Researcher: The site on this RAB6-interacting golgin, from Saliceae, is a helical surface where greasy side chains sit among charged and polar ones. How does a minibinder cover the first kind while satisfying the second?

The target is: MMMCIMDVKHVARRSSLGSLRRRRMCRQKRKNSERKLSRSIEKIRADMVEISEGQKRIRQGQMEVREKFEEISVEAAKLKEETSQICKQSAANQLRLDLMFEIVKARSEKDSAKDAFLTQKLRDLMAKQNMSKTQVV

The starting binder is: MSEILEALKNSSSPSLREFAEFIEALEDEEEAEEFLRYFADMLEDAPNEVLFAFDVRRFIRRIKSR

Structure prediction before any mutation:
């Protein structure tokens, strides 16, 4: 018999030591994974704060653009109304001037009925202008 | 003819000078005076004399193109 009782005990102790090293390595691997996960969670939370603050700045900018658009829209409506008034005045002036030319033409053609009609029309348009103080739309 | 006609003839605006020529070409003095008075009333009532000058320019171009 080449093996004694002490040799069997040595083999048993080696087997137990191998089990302890394996347990220690598993715990270390688990701690490393937990640290990685914790860092990832913290980074995600920091990124979410950054995104939230960025969204806030975007909404602020959208509000400012909306306010400027409102201002431009108000000025555009004012300009449109002024342009409409100018167009109405111009149309009235063109009509009066055209009547002057048509009266001259009717007189040159010796068309007394047309002359009298157009002359009275021009006088009526001029009388409306002179009596009206309001230039209301 | 009148003070108004003389002012139009001496205007820096080519369109107003041309309207004065239109008035001067009228054979009837009574018609010329009436039209000149109407023109003066239109000018006095105009809120913007530059825009009125453009209205006159547009009219002159229209009658010359016909």
């Amino acid at each position: 018999m080449m093996m004694c009782i002490m040799d069997v005990k040595h083999v048993a102790r080696r087997s137990s030591l191998g089990s302890l090293r394996r347990r220690r390595m598993c715990r270390q691997k688990r701690k490393n994974s937990e640290r990685k996960l914790s860092r990832s969670i913290e980074k995600i939370r920091a990124d979410m704060v950054e995104i939230s603050e960025g969204q806030k700045r975007i909404r602020q900018g959208q509000m400012e653009v909306r306010e400027k658009f409102e201002e431009i829209s108000v000025e555009a409506a004012k300009l449109k109304e002024e342009t409409s008034q100018i167009c109405k005045q111009s149309a009235a002036n063109q009509l009066r001037l055209d009547l002057m030319f048509e009266i001259v033409k009717a007189r040159s053609e010796k068309d007394s009925a047309k002359d009298a009609f157009l002359t009275q029309k021009l006088r009526d348009l001029m009388a409306k202008q002179n009596m009206s103080k309001t230039q209301v739309v | 003819m009148s003070e108004i006609l003389e002012a139009l003839k001496n205007s820096s605006s080519p369109s107003l000078r041309e309207f004065a020529e239109f008035i001067e070409a009228l054979e009837d003095e009574e018609e010329a005076e009436e039209f000149l008075r109407y023109f003066a009333d239109m000018l006095e009532d105009a809120p913007n004399e530059v825009l009125f000058a453009f209205d006159v320019r547009r009219f002159i171009r229209r009658i010359k193109s016909r």

Modeller: All structures and outcomes here come from computation, not measurement, and real binding may differ. Each round is compared with the parent, the best design so far. Residues numbered up to 66 are the binder's, and higher ones the target's.

Researcher: Does R62→Q undermine what the parent already does well?

Modeller: Yes, severely: the prediction no longer places the binder reliably. R62, on binder helix 4, forms a hydrogen bond to Q94 and a salt bridge with D98. Glutamine is shorter and neutral, so the missing charge pair is a likely cause.

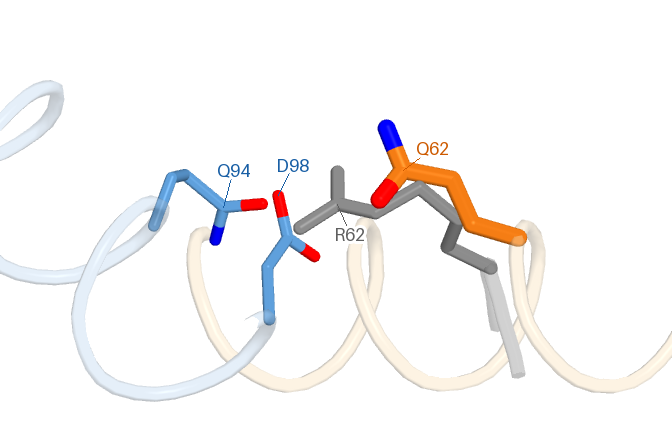
R62→Q near Q94 and D98, with the old side chain gray, the new one orange and target residues blue. Here and below, any dashes link polar atoms that lie close in one sampled model; the discussion ignores those that don't recur across predictions.

Researcher: Is F59→H + I63→V expected to increase affinity?

Modeller: No, a large decrease is expected, with no trustworthy pose. On helix 4, F59 rests against L97 and F101, and I63 against F101. Histidine is more polar and valine smaller, so either could weaken this hydrophobic patch.

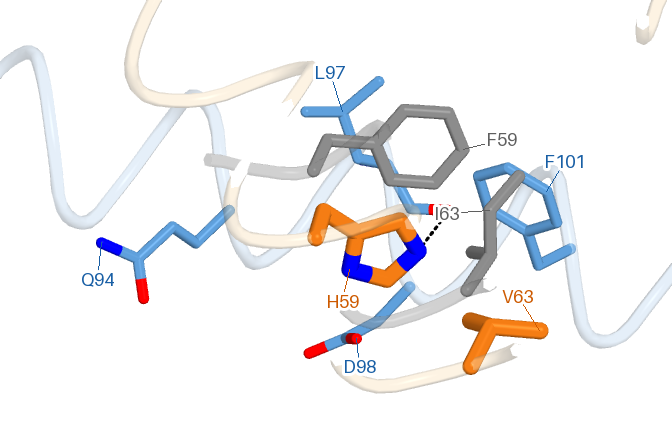
F59→H + I63→V beside target Q94, L97, D98 and F101.

Researcher: Judge Y38→H + R62→M: does binding drop?

Modeller: Yes, predicted binding drops steeply, and the pose becomes uncertain. Y38, on helix 3, covers M100, L122 and M126, which a smaller ring may do poorly. Methionine also removes the charge facing D98, so I cannot apportion the loss.

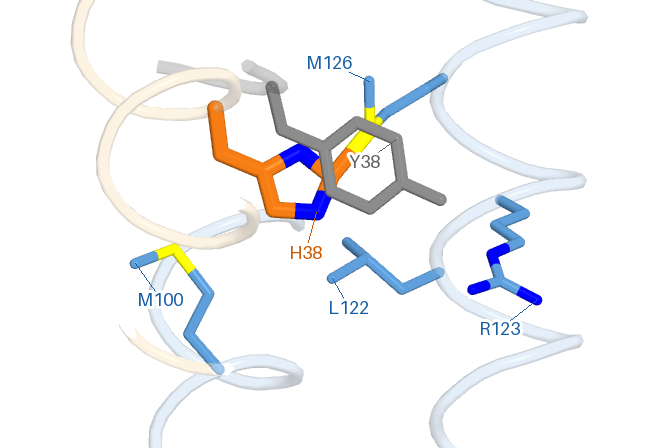
Y38→H beside target M100, L122, R123 and M126.

Researcher: Does E31→I undercut the parent's hold?

Modeller: No, it is predicted to build on it, and this variant becomes the parent. E31, on helix 3, both lies against R107 and pairs with its charge. Isoleucine keeps only the packing, which suggests that a nonpolar neighbour suits the arginine's hydrocarbon stem better than an acid does.

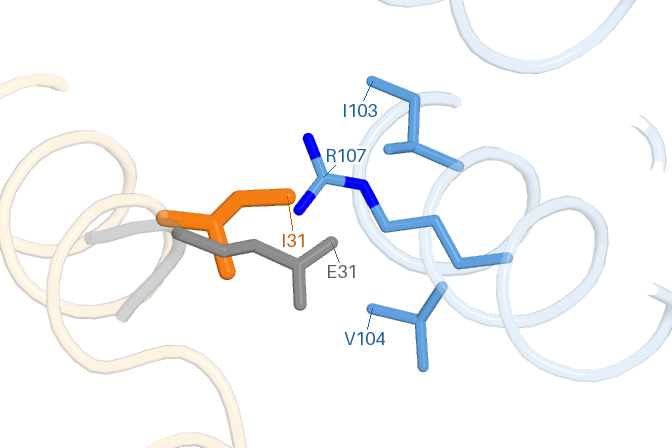
E31→I beside target I103, V104 and R107.

Researcher: Should we expect higher affinity from F35→Y?

Modeller: No, expect much lower affinity. F35, on helix 3, nestles among M100, I103 and L122. Tyrosine hydrogen-bonds to the M100 backbone and packs against M100 and V104, but leaves I103 and L122, while F19 loses M100. The hydroxyl seems to displace the ring from a well-fitting greasy niche.

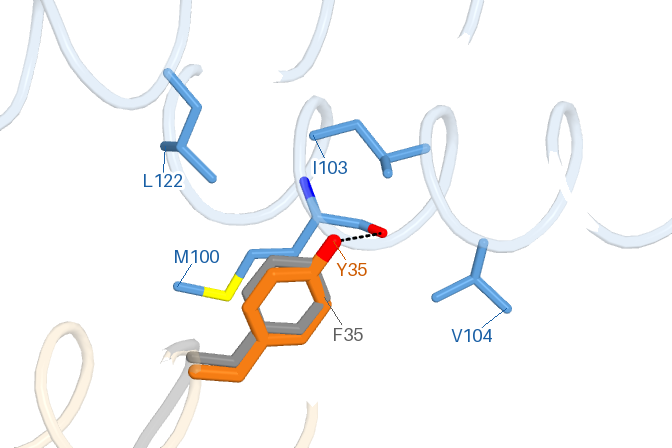
F35→Y beside target M100, I103, V104 and L122.

Researcher: With L26→E, does binding fall?

Modeller: Yes, it falls sharply in the model. L26, in a loop, leans on V104, whereas glutamate only grazes R107. F22 shifts from F101 to V104, Y38 loses M100, and F39 loses L97. A charge here may unsettle the hydrophobic packing more than new contacts at D41 and P47 can repay.

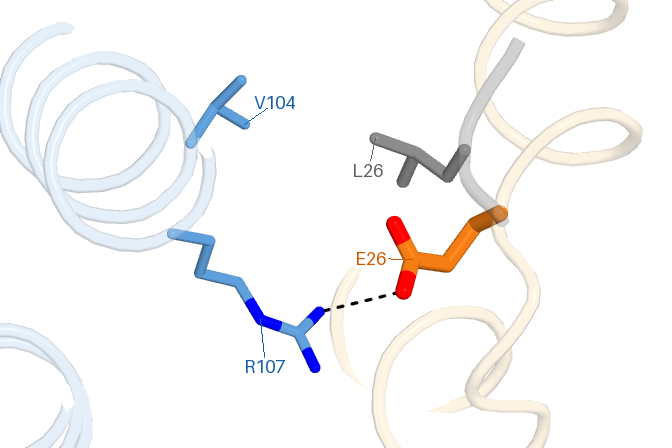
L26→E beside target V104 and R107.

Researcher: Does D41→G + R66→L undermine the interface?

Modeller: No, the prediction improves, and both mutations pass into the new parent. Position 41, on helix 3, makes only glancing contact either way. The terminal R66 has no stable partner, while leucine settles against F101, V104 and K105. Elsewhere E30 pairs with R123, F22 replaces L26 on V104, and D45 loses its hydrogen bond to Q129. Extending the hydrophobic patch is a plausible explanation, but neither mutation is tested alone.

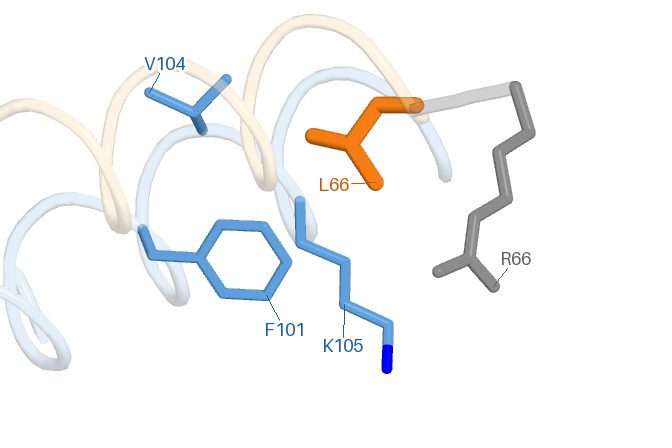
R66→L beside target F101, V104 and K105, with the old binder laid onto the new pose.

Researcher: Is L51→I expected to raise affinity?

Modeller: No, little change is expected, and the parent stays. L51, on helix 4, touches I86, Q89 and S90. Isoleucine keeps I86 and S90, so this end of the site appears to accept either hydrophobic shape.

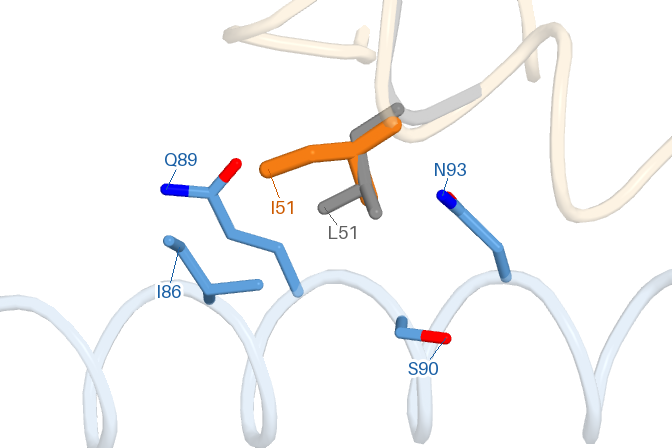
L51→I beside target I86, Q89, S90 and N93.

Researcher: Take D55→Q: does binding drop?

Modeller: No, predicted binding holds steady, and the parent keeps D55. That helix 4 aspartate hydrogen-bonds to S90 and N93, while glutamine bonds to Q94 and the S90 backbone. M42 gains N93 as F39 and L51 lose some packing. One polar arrangement apparently substitutes for another.

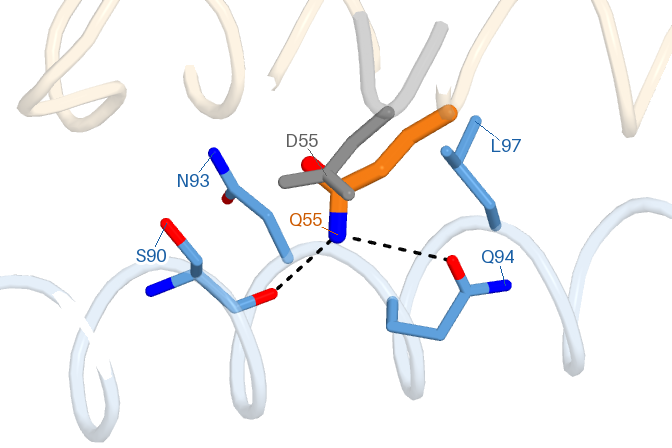
D55→Q beside target S90, N93, Q94 and L97.

Researcher: Does Y38→K undermine the parent's fit?

Modeller: Yes, the model shows a setback. In this parent Y38 hydrogen-bonds to the R96 backbone and spans R96, M100, L122 and M126. Lysine retains only M100 and L122, and D45 loses its salt bridge with R96. A slender, positive chain probably cannot replace a broad ring beside that arginine.

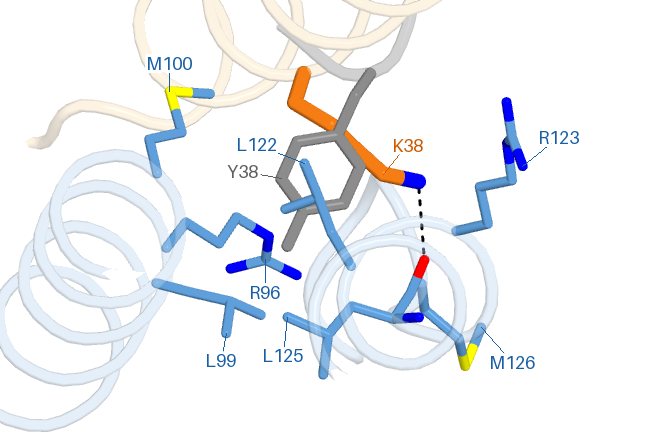
Y38→K beside target R96, L99, M100, L122, R123, L125 and M126.

Researcher: Is an affinity gain expected from N48→D + I63→L?

Modeller: No, affinity is expected to stay about level, so neither is kept. Loop position 48 merely brushes Q89 in both forms. Leucine at 63 meets F101 and V104 just as isoleucine does, consistent with a spot that accepts either shape.

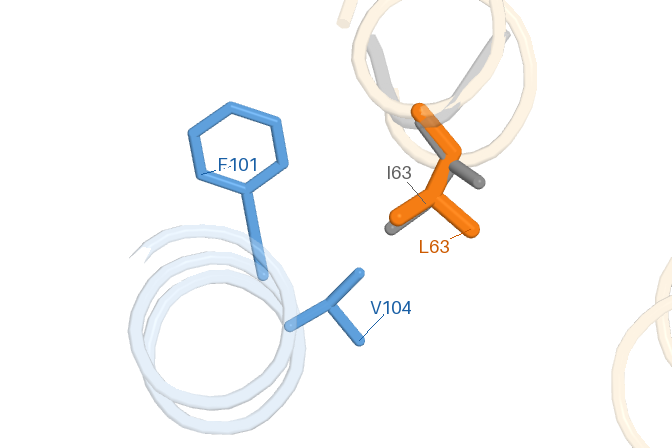
I63→L beside target F101 and V104.

Researcher: Judge E30→K + M42→V: does binding weaken?

Modeller: Yes, it is predicted to weaken. Both sit on helix 3. Reversing the charge at 30 removes the salt bridge with R123, and the shorter valine keeps methionine's contact with R96 but not L97. Either loss could be responsible.

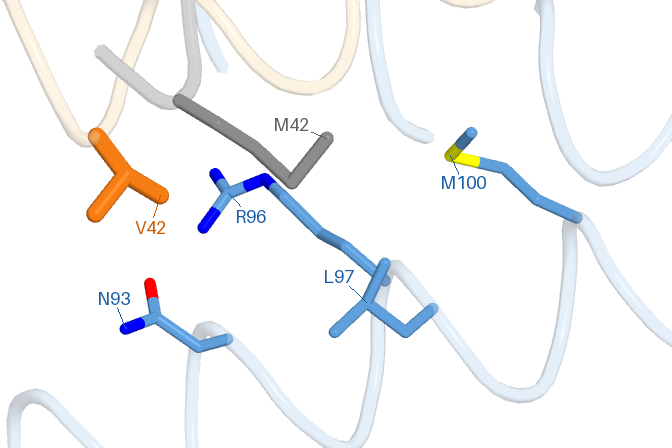
M42→V beside target N93, R96, L97 and M100.

Researcher: Does I31→L + R62→K erode what the parent does well?

Modeller: No, it keeps pace in the prediction, without replacing the parent. Leucine stays on R107 and adds I103. Lysine preserves arginine's salt bridge with D98 and its packing on F101. Set beside the glutamine and methionine variants, this suggests that positive charge is what matters at 62.

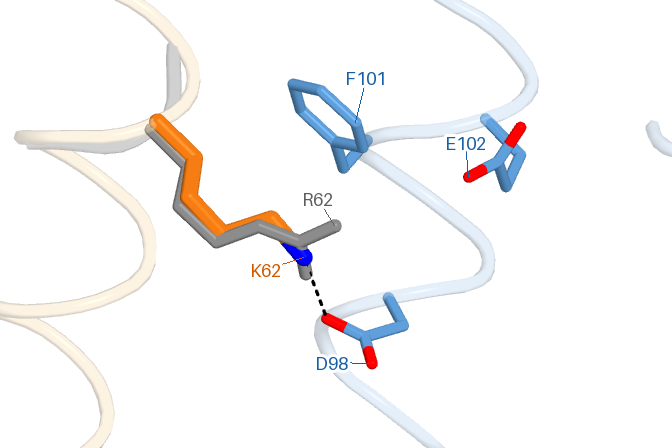
R62→K beside target D98, F101 and E102.

Researcher: Would R58→M + F59→G be expected to increase affinity?

Modeller: No, a large decrease is expected. On helix 4, methionine gives up R58's hydrogen bond to Q94, and glycine abandons F59's contacts with L97, M100 and F101. The binder shifts, and Y38's backbone bond to R96 and E44's pairing with K133 disappear. I suspect the missing ring, though the mutations are not separated.

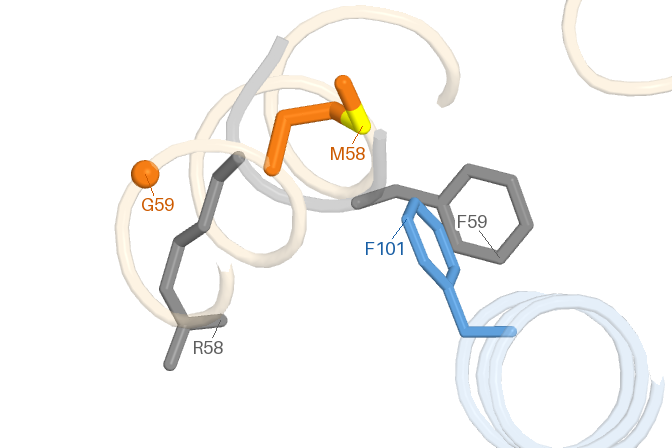
R58→M + F59→G near target F101, with the old binder laid onto the new pose.

Researcher: And F59→E: does binding drop?

Modeller: Yes, drastically in the model, which finds no dependable pose. Glutamate would put a charge where phenylalanine lies against L97, M100 and F101. This mutation isolates position 59 and, in line with the histidine and glycine variants, points to a need for a large nonpolar group.

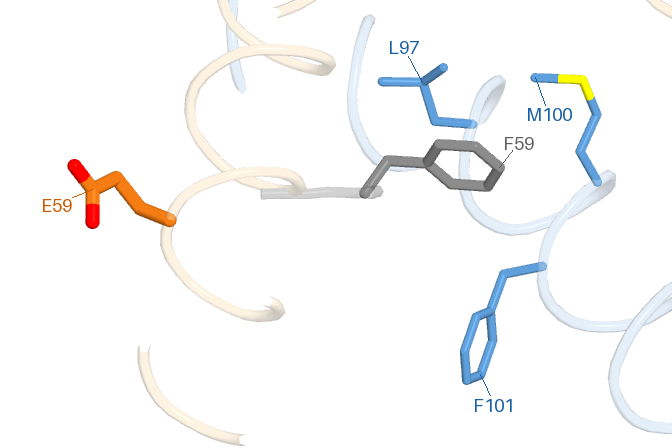
F59→E beside target L97, M100 and F101, with the variant laid onto the parent's pose.

Researcher: Does D45→E + N48→R undermine the parent?

Modeller: Yes, the predicted damage is large. D45, on helix 3, pairs with R96, and N48 skims Q89, but neither replacement finds a lasting partner. The longer acid may misplace its charge, or the new arginine may be unwelcome near the target's positive residues. The contacts cannot tell us which.

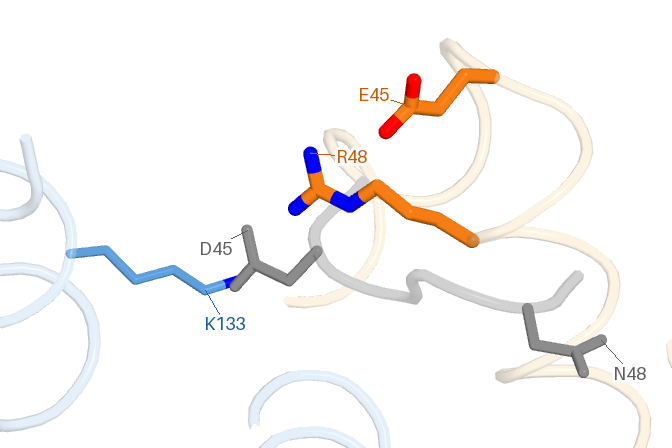
D45→E + N48→R near target K133, with the old binder laid onto the new pose.

Researcher: Is R37→E + D55→Q expected to increase affinity?

Modeller: No, essentially no change is expected, and the parent stands. On helix 3, glutamate packs against M126, which R37 hardly reaches. Q55 again trades aspartate's bonds for ones to Q94 and the S90 backbone. Since D55→Q alone is also neutral, R37→E seems to add little.

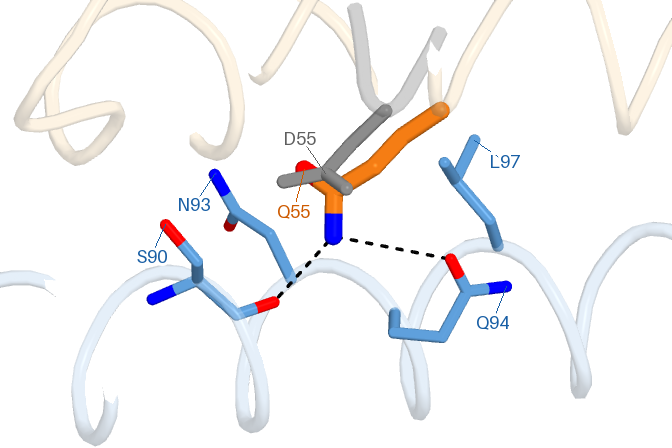
D55→Q beside target S90, N93, Q94 and L97.

Researcher: Which design comes out best overall?

Modeller: The one carrying E31→I + D41→G + R66→L. It is predicted to bind far better than the start, with a confidently modelled interface.

Its sequence is: MSEILEALKNSSSPSLREFAEFIEALEDEEIAEEFLRYFAGMLEDAPNEVLFAFDVRRFIRRIKSL

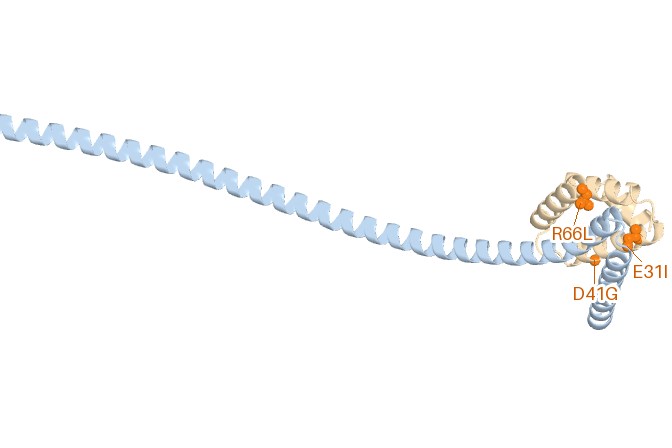
The final complex, target pale blue and binder pale orange, with side chains that differ from the start as orange spheres.

Researcher: So what does this target want from a binder?

Modeller: The predictions favor broad hydrophobic cover of L97, M100, F101, I103, V104, L122 and M126, centred on F35, Y38 and F59. Around those rings they favor isoleucine or leucine at 31, 51 and 63. The best design also has leucine at 66 and methionine at 42, although the evidence for those comes from paired mutations.

Among polar contacts, they favor a positive residue at 62 facing D98, and accept aspartate or glutamine at 55 near S90. D45 against R96 and E30 against R123 look worth keeping, again on paired evidence.

They disfavor charge at 26 or 59, a hydroxyl on the ring at 35, lysine at 38, and a neutral residue at 62. An extra hydrogen bond or salt bridge is not automatically a predicted gain: at 31 and 35, the nonpolar side chain fares better.